# Editing a nanobody against a Pseudomonas colicin immunity protein

The target is a colicin immunity domain-containing protein from Pseudomonas.

Target sequence: MSEVVLSYVALIESYLCGKYTLNKFVEMFFCQFKNESRVLPEDVYLVLDELFGNLDAFTENEDLLRDDSDYYLSAKQVDHCIRRAFESLEKYIVC

Starting nanobody, numbered sequentially along the chain: QVQLQESGGGLVQPGGSLRLSCAASGTDVDENGMGWYRQAPGKERELVASIRGYRSLKYAESVEGRFTISRDNVKNTLYLQMNSLKPEDTAMYYCRDRKDSSWGQGTQVTVSS

A model of the two together, with the target as the first chain:
Amino acid sequence: MSEVVLSYVALIESYLCGKYTLNKFVEMFFCQFKNESRVLPEDVYLVLDELFGNLDAFTENEDLLRDDSDYYLSAKQVDHCIRRAFESLEKYIVC
Amino acid sequence: QVQLQESGGGLVQPGGSLRLSCAASGTDVDENGMGWYRQAPGKERELVASIRGYRSLKYAESVEGRFTISRDNVKNTLYLQMNSLKPEDTAMYYCRDRKDSSWGQGTQVTVSS
Repeated sequence: MSEVVLSYVALIESYLCGKYTLNKFVEMFFCQFKNESRVLPEDVYLVLDELFGNLDAFTENEDLLRDDSDYYLSAKQVDHCIRRAFESLEKYIVC
Repeated sequence: QVQLQESGGGLVQPGGSLRLSCAASGTDVDENGMGWYRQAPGKERELVASIRGYRSLKYAESVEGRFTISRDNVKNTLYLQMNSLKPEDTAMYYCRDRKDSSWGQGTQVTVSS
């Protein structure tokens, strides 16, 4: 159980520490979460799925950010989403 | 290529219900975020409802509690169930796939007594 959570925390830490760019993090997160076959606690799944949906709404296209701001998220907004997800997941790490 | 076909619009009395369908081909409805938009004459297109990730839903304040977005992976179709319809819901309704920025032709909903 904590193994799967630790793997997502480690992935997020790679972004937070600067090892991954935002775009690389999104790519790696999508690959891991879309192919996730391990059992997740429901509340962990909901945190990850919310992050997944927010990353999917991320765009660098300024026209979309302007014209459809109710749906799309900027890099700054997505950075905030990643940090909130990290805080939520830290609760599940066993010392 | 992604193709989206809206249907299910029509003329309905206030308080009535309609279910809109968005049949997708060239993409799976559960692969990317999708949404329903509407555009009334003389107004800008607005997001009405969206589904992101696998289970994350969002609604415009004006339709919350009355509209429900859903998808059927077997039929590869996105739905919008519209209840308690009001004249101000009159608009052309469109579905959109997040990845391709494509617009369908839309389906007209007219709420009039």

All structures and binding effects here are computed by a model, and none is measured.

1. In the presence of Y54V and R55W, predicted binding falls far below our baseline, the starting nanobody. Both edits sit in CDR2, where Tyr54 packs on the target's Phe33 and Phe52, and Arg55 lies against target Tyr45 and forms a salt bridge with Glu42. The variant has no reliable pose. Valine removes an aromatic ring and tryptophan removes a charge, and either could matter.

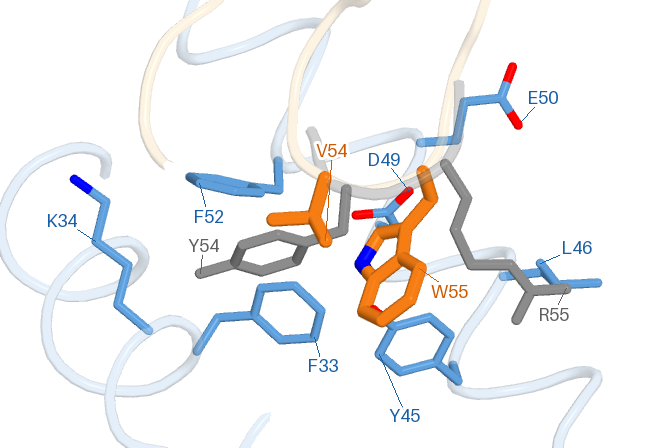
Y54V and R55W, laid onto the earlier pose near target Phe33, Tyr45, Asp49 and Phe52, with old side chains gray, new ones orange and target residues blue. These views use one predicted model apiece and draw its polar contacts as dashes; the text counts only contacts that most of the models share.

2. Next we compare Y54R and R55N with the baseline, and predicted binding is worse. The model cannot place this variant with confidence. Arginine puts a charge where a ring meets the target's phenylalanines, and neutral asparagine cannot keep the salt bridge to target Glu42, so again we have two suspects.

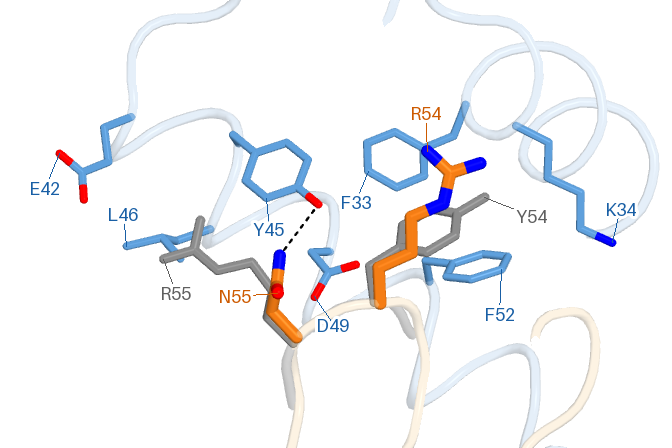
Y54R and R55N near target Phe33, Glu42, Tyr45 and Phe52.

3. For G53N with Y54F, computed binding is much lower. The binder's Gly53, in CDR2, only grazes the target's Asp49, Phe52 and Gly53. Adding a side chain there might crowd the surface or strain the loop, but the pose is uncertain and the neighboring tyrosine changes too.

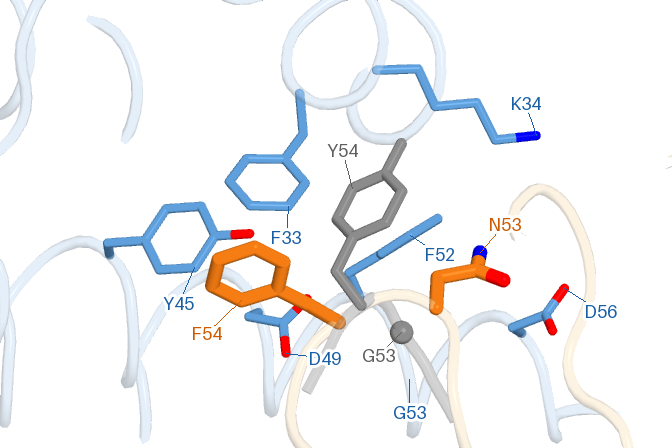
G53N and Y54F, laid onto the earlier pose near target Phe33, Asp49, Phe52 and Gly53.

4. The binder bearing Y54N and S101V is predicted to stick far less well than the baseline. Ser101, in CDR3, has no lasting contact to give up, whereas asparagine at 54 is a small, polar substitute for a ring that rests on target phenylalanines. That points toward Y54N, though we have neither an isolated edit nor a trustworthy pose.

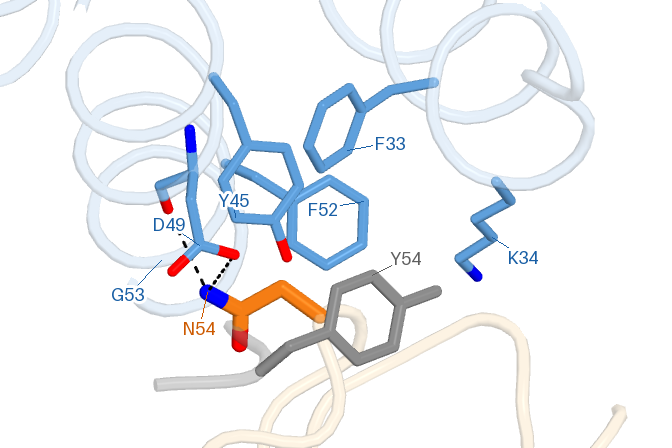
Y54N near target Phe33, Asp49 and Phe52.

5. With Y54F alone, binding appears diminished in the model, and no clear pose emerges. Notice how little changes: the ring stays and only the hydroxyl goes. Tyr54's hydrogen bond to target Asp49 comes from its backbone, which phenylalanine shares, so the contacts don't explain the loss. We can infer that an aromatic ring alone is not enough.

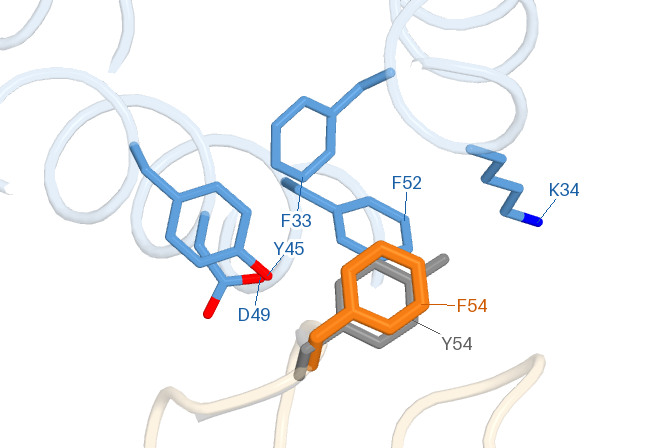
Y54F near target Phe33, Asp49 and Phe52.

6. Set against the baseline, S56K with R96M is predicted to bind far worse. Ser56, in CDR2, just brushes target Asp49, while Arg96, in CDR3, forms a salt bridge with target Asp68. You might expect lysine to suit an acidic neighbor, but the variant finds no dependable pose. Its length could be at fault, or methionine's lack of charge.

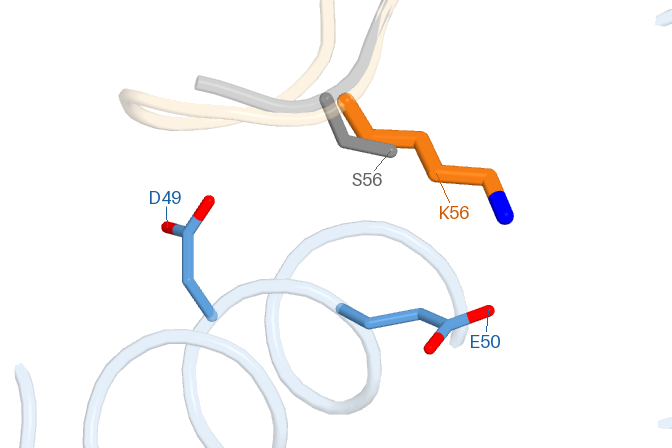
S56K, laid onto the earlier pose near target Asp49 and Glu50.

7. For R52K with S56T, both in CDR2, predicted binding is higher. Lys52 keeps arginine's packing on the target's Gly53, Ala57 and Tyr71 and its hydrogen bond to the Tyr71 backbone, but drops the bond to target Asn54. Thr56 does much more than serine did: it hydrogen-bonds to target Asp49 and the Glu50 backbone, and packs on Glu50. Its extra methyl may help orient the hydroxyl, although we cannot divide the credit between the edits. Both enter the baseline.

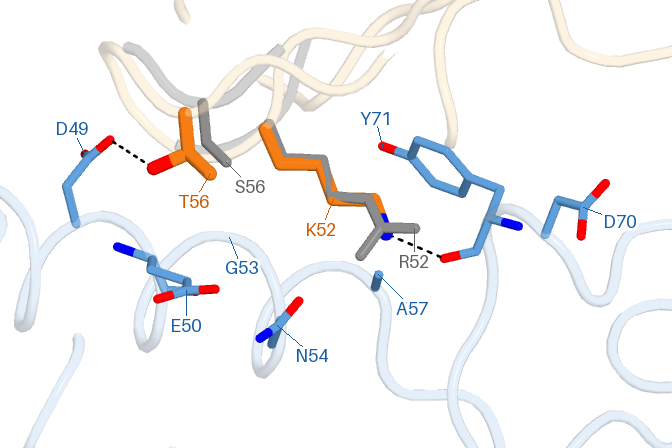
R52K and S56T near target Asp49, Glu50, Asn54 and Tyr71.

8. The binder bearing N32H is predicted to hold the target better than the baseline. In CDR1, Asn32 hardly reaches target Asp56, while His32 packs against it and forms a hydrogen bond. A compact ring with a donor nitrogen seems well matched to that carboxylate. Meanwhile, the binder's Arg98 trades a salt bridge with Asp56 for a hydrogen bond to the target's Phe58 backbone. We carry His32 forward.

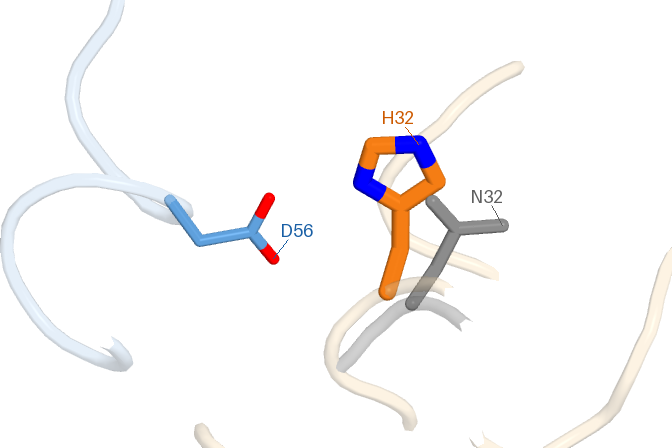
N32H beside target Asp56.

9. In the presence of H32Y, modelled binding appears weaker. Tyrosine makes only glancing contact with target Asp56, and the binder's Arg98 returns to its salt bridge there, letting go of the Phe58 backbone. With asparagine and tyrosine both falling short, position 32 probably needs a donor at just the right reach. Histidine stays.

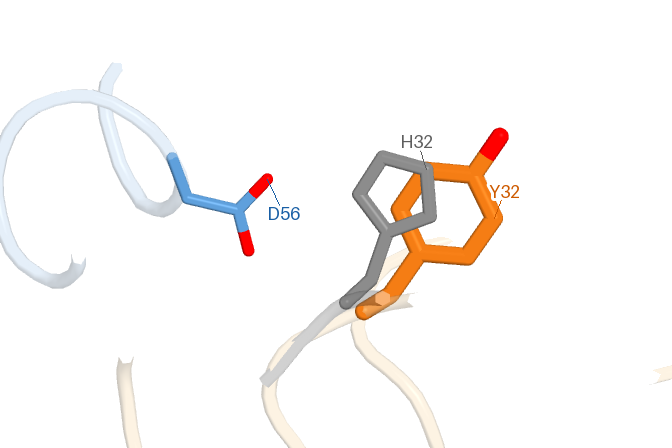
H32Y beside target Asp56.

10. Now take Y54L with T56I: relative to the baseline, the prediction is far worse, with no settled pose. Leucine is hydrophobic but lacks the flat face that Tyr54 offers the target's phenylalanines. Isoleucine is branched like threonine but has no hydroxyl for the region around target Asp49 and Glu50. Either loss could contribute.

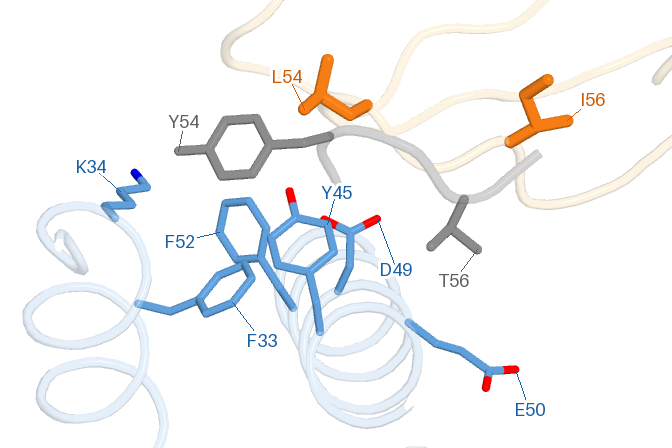
Y54L and T56I, laid onto the earlier pose near target Phe33, Asp49, Glu50 and Phe52.

11. For G53Y with S101R, expected binding is much lower. In this baseline, the binder's Ser101 hydrogen-bonds to target Tyr72, and its Gly53 still skims the target helix. Both small residues become large ones, so crowding is plausible, but the model offers no firm placement in which to check.

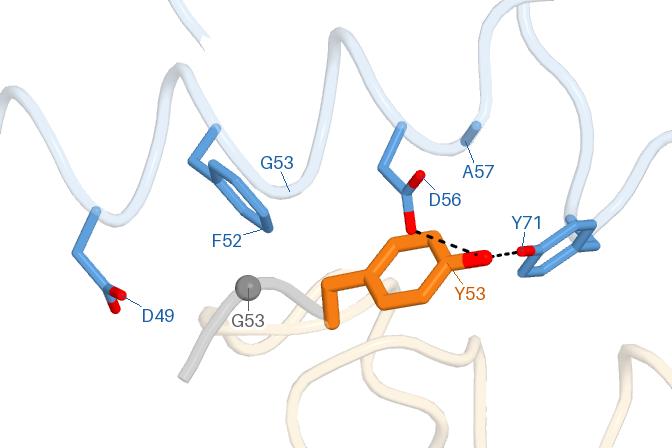
G53Y near target Asp49, Phe52, Gly53 and Asp56.

12. The binder bearing G53Y and Y54N is predicted to attach far more weakly than the baseline. In effect, we move the tyrosine one step back along CDR2, and the pose becomes unreliable. A ring at 53 apparently cannot stand in for the one that packs on target Phe33 and Phe52.

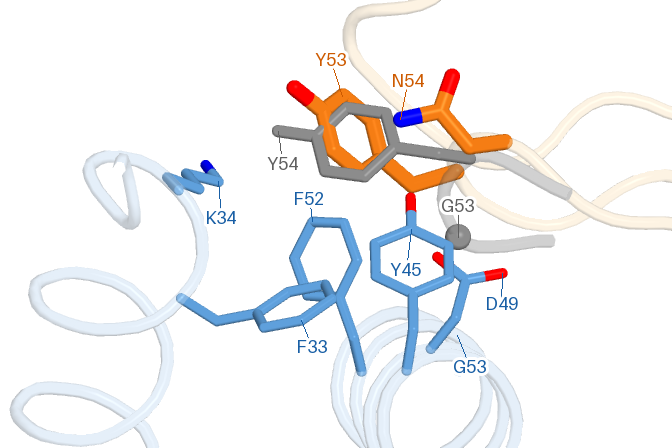
G53Y and Y54N, laid onto the earlier pose near target Phe33, Asp49, Phe52 and Gly53.

13. With Y54N and R96I, predicted binding appears greatly reduced. These edits remove both the ring that meets the target's phenylalanines and the charge that pairs with target Asp68. The variant cannot be positioned confidently, and we cannot say how much each edit costs.

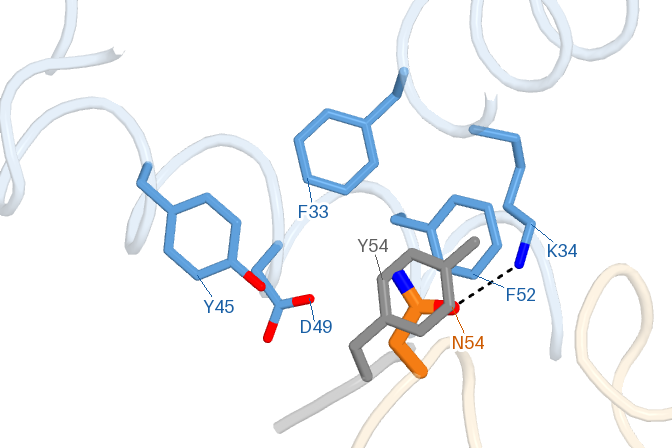
Y54N near target Phe33, Tyr45 and Phe52.

14. Compared with the baseline, Y54N with S101F computes as far worse. This time we have a pose to read. The binder's Asn54 hydrogen-bonds to target Tyr45 and Asp49 and packs on Asp49, but the packing on Phe33 and Phe52 is gone. Phe101 rests on target Leu64 in place of serine's bond to Tyr72. Elsewhere in the binder, Lys58 gains a bond to the target's Asp70 backbone, while Thr56 loses its hydrogen bonds. The new contacts seem a poor exchange for the old.

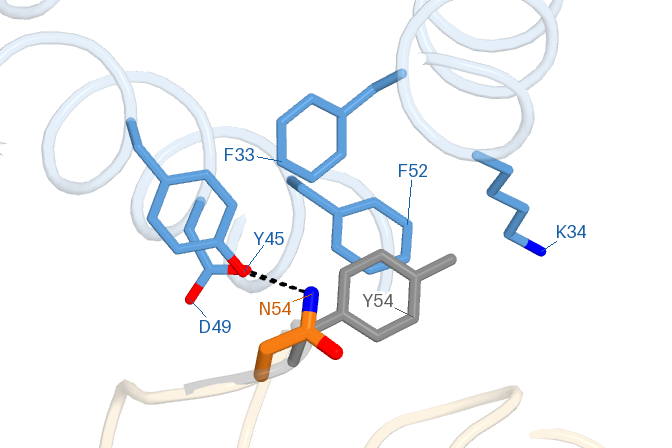
Y54N near target Phe33, Tyr45, Asp49 and Phe52.

15. For Y54F with T56L, modelled binding is far lower, and the pose is unresolved. Each edit removes a hydroxyl. Y54F alone was unfavorable on an earlier baseline, and leucine at 56 may add to the cost by putting a nonpolar group beside target Asp49 and Glu50.

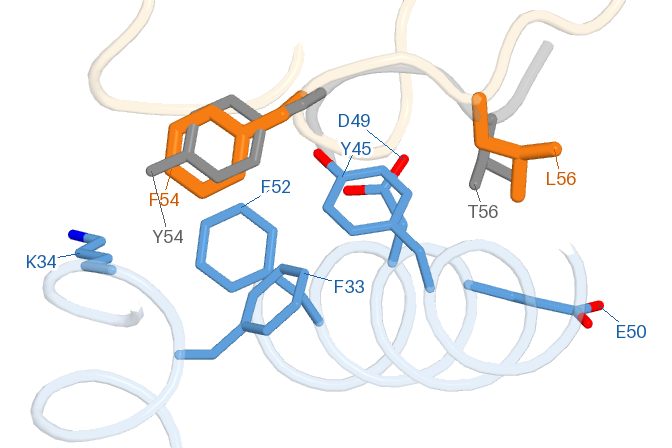
Y54F and T56L near target Phe33, Asp49, Glu50 and Phe52.

16. The binder bearing R55I and R96V is predicted to stick better than the baseline. Ile55 gives up the salt bridge with target Glu42, keeps the packing on Tyr45 and the backbone bond to Asp49, and adds packing on Asp49. Val96 makes no persistent contact, but the binder's Arg98 takes over the salt bridge with target Asp68. Lys52 now packs on and hydrogen-bonds to target Asn54.

There are losses too: the binder's Gly33 drops a backbone bond to target Tyr71, and framework residues Tyr37 and Leu47 stop packing on target Asp68 and Asp70, respectively. The gain may come from this wider resettling, and we cannot assign it to one edit. Both join the baseline.

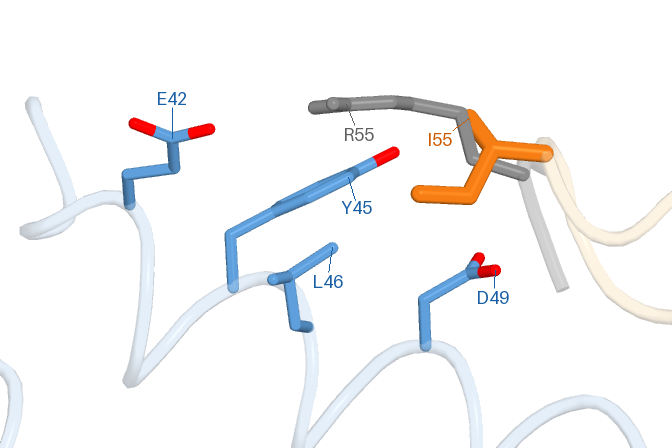
R55I near target Glu42, Tyr45, Leu46 and Asp49.

17. In the presence of E31Y, binding appears diminished in the prediction. Glu31, in CDR1, only brushes the target, whereas Tyr31 packs on the target's Phe30, Lys34 and Phe52. That sounds attractive, but next door the binder's His32 loses its hydrogen bond and packing with target Asp56. The new ring seems to cost more than it brings.

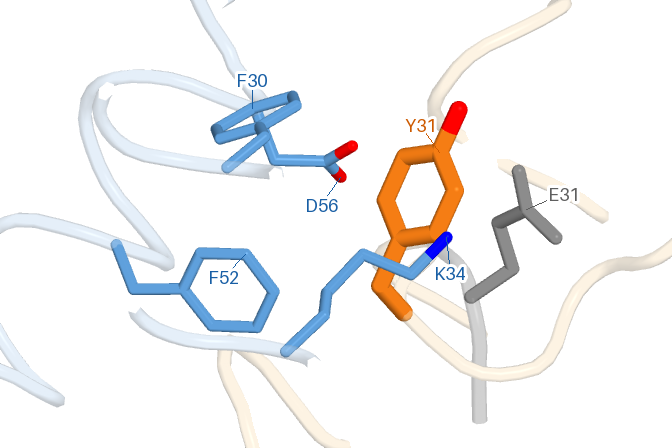
E31Y near target Phe30, Lys34, Phe52 and Asp56.

18. We put D100R against the baseline, and predicted binding is far worse. Neither residue at this CDR3 position holds a contact with the target. Elsewhere, the binder's His32 and Lys52 lose packing on target Asp56 and Asn54, while Ile55 gains packing on target Leu46 and Thr56 regains hydrogen bonds to Asp49. These shifts hardly explain so large a drop; perhaps reversing the charge disturbs the loop itself.

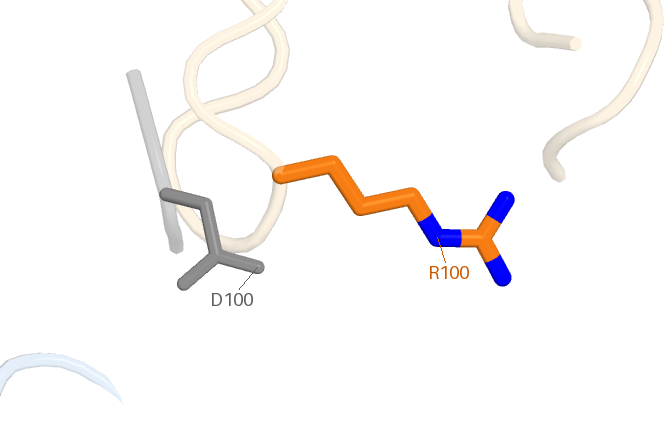
D100R, with no target residue close enough to be drawn.

19. For I55R with S101L, predicted binding is about steady. Arg55 restores the salt bridge with target Glu42 and keeps isoleucine's contacts with Tyr45 and Asp49. Leu101 packs on target Leu64, which serine only grazes, and the binder's Lys99 gains a bond to the target's Phe58 backbone. Unless the edits offset each other, position 55 seems to accept either residue. We keep the baseline.

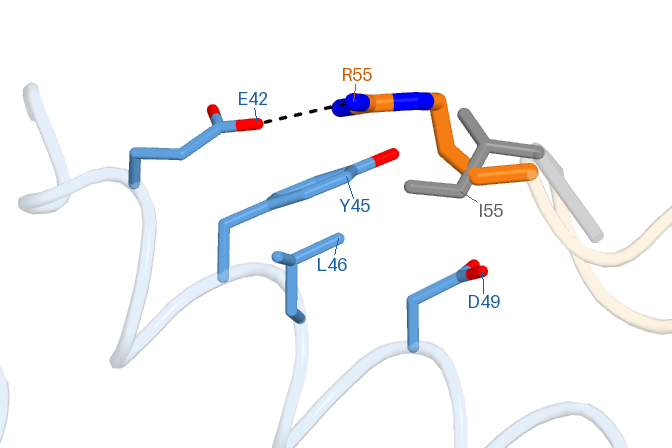
I55R near target Glu42, Tyr45, Leu46 and Asp49.

The best design overall is therefore variant 16, which carries N32H, R52K, R55I, S56T and R96V. It has a confidently modelled interface and is predicted to bind far better than the starting nanobody.

Final sequence: QVQLQESGGGLVQPGGSLRLSCAASGTDVDEHGMGWYRQAPGKERELVASIKGYITLKYAESVEGRFTISRDNVKNTLYLQMNSLKPEDTAMYYCVDRKDSSWGQGTQVTVSS

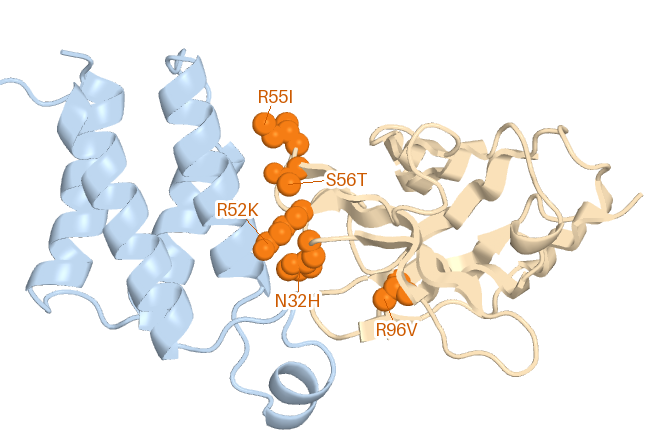
The whole final complex, with the target pale blue, the binder pale orange and the side chains that differ from the start as orange spheres.

So what does this target want from a binder? The predictions favor tyrosine at 54, packed on target Phe33 and Phe52, since every variant that replaces it fares worse. At 55, they accept isoleucine or arginine lying against target Tyr45, with the backbones of both 54 and 55 bonding to Asp49. They favor histidine at 32 which, with the Gly33 backbone, engages target Asp56.

Lysine at 52 lies across the target's Gly53, Asn54 and Tyr71. It arrives together with threonine at 56, whose own contacts vary between models. In CDR3, Arg98 pairs with target Asp68, packs on Tyr71 and bonds through its backbone to Tyr72, and with that arrangement valine serves at 96. The binder's Tyr37 and Lys99 add hydrogen bonds to target Asp68 and the Asp56 backbone, respectively.

The predictions argue against tyrosine at 31 or 32 and arginine at 100. More tentatively, because these changes never come alone, they discourage replacing the binder's Gly53 or putting a long or nonpolar side chain at 56. Above all, they favor preserving the contacts of Tyr54 and His32 over adding new ones at their expense.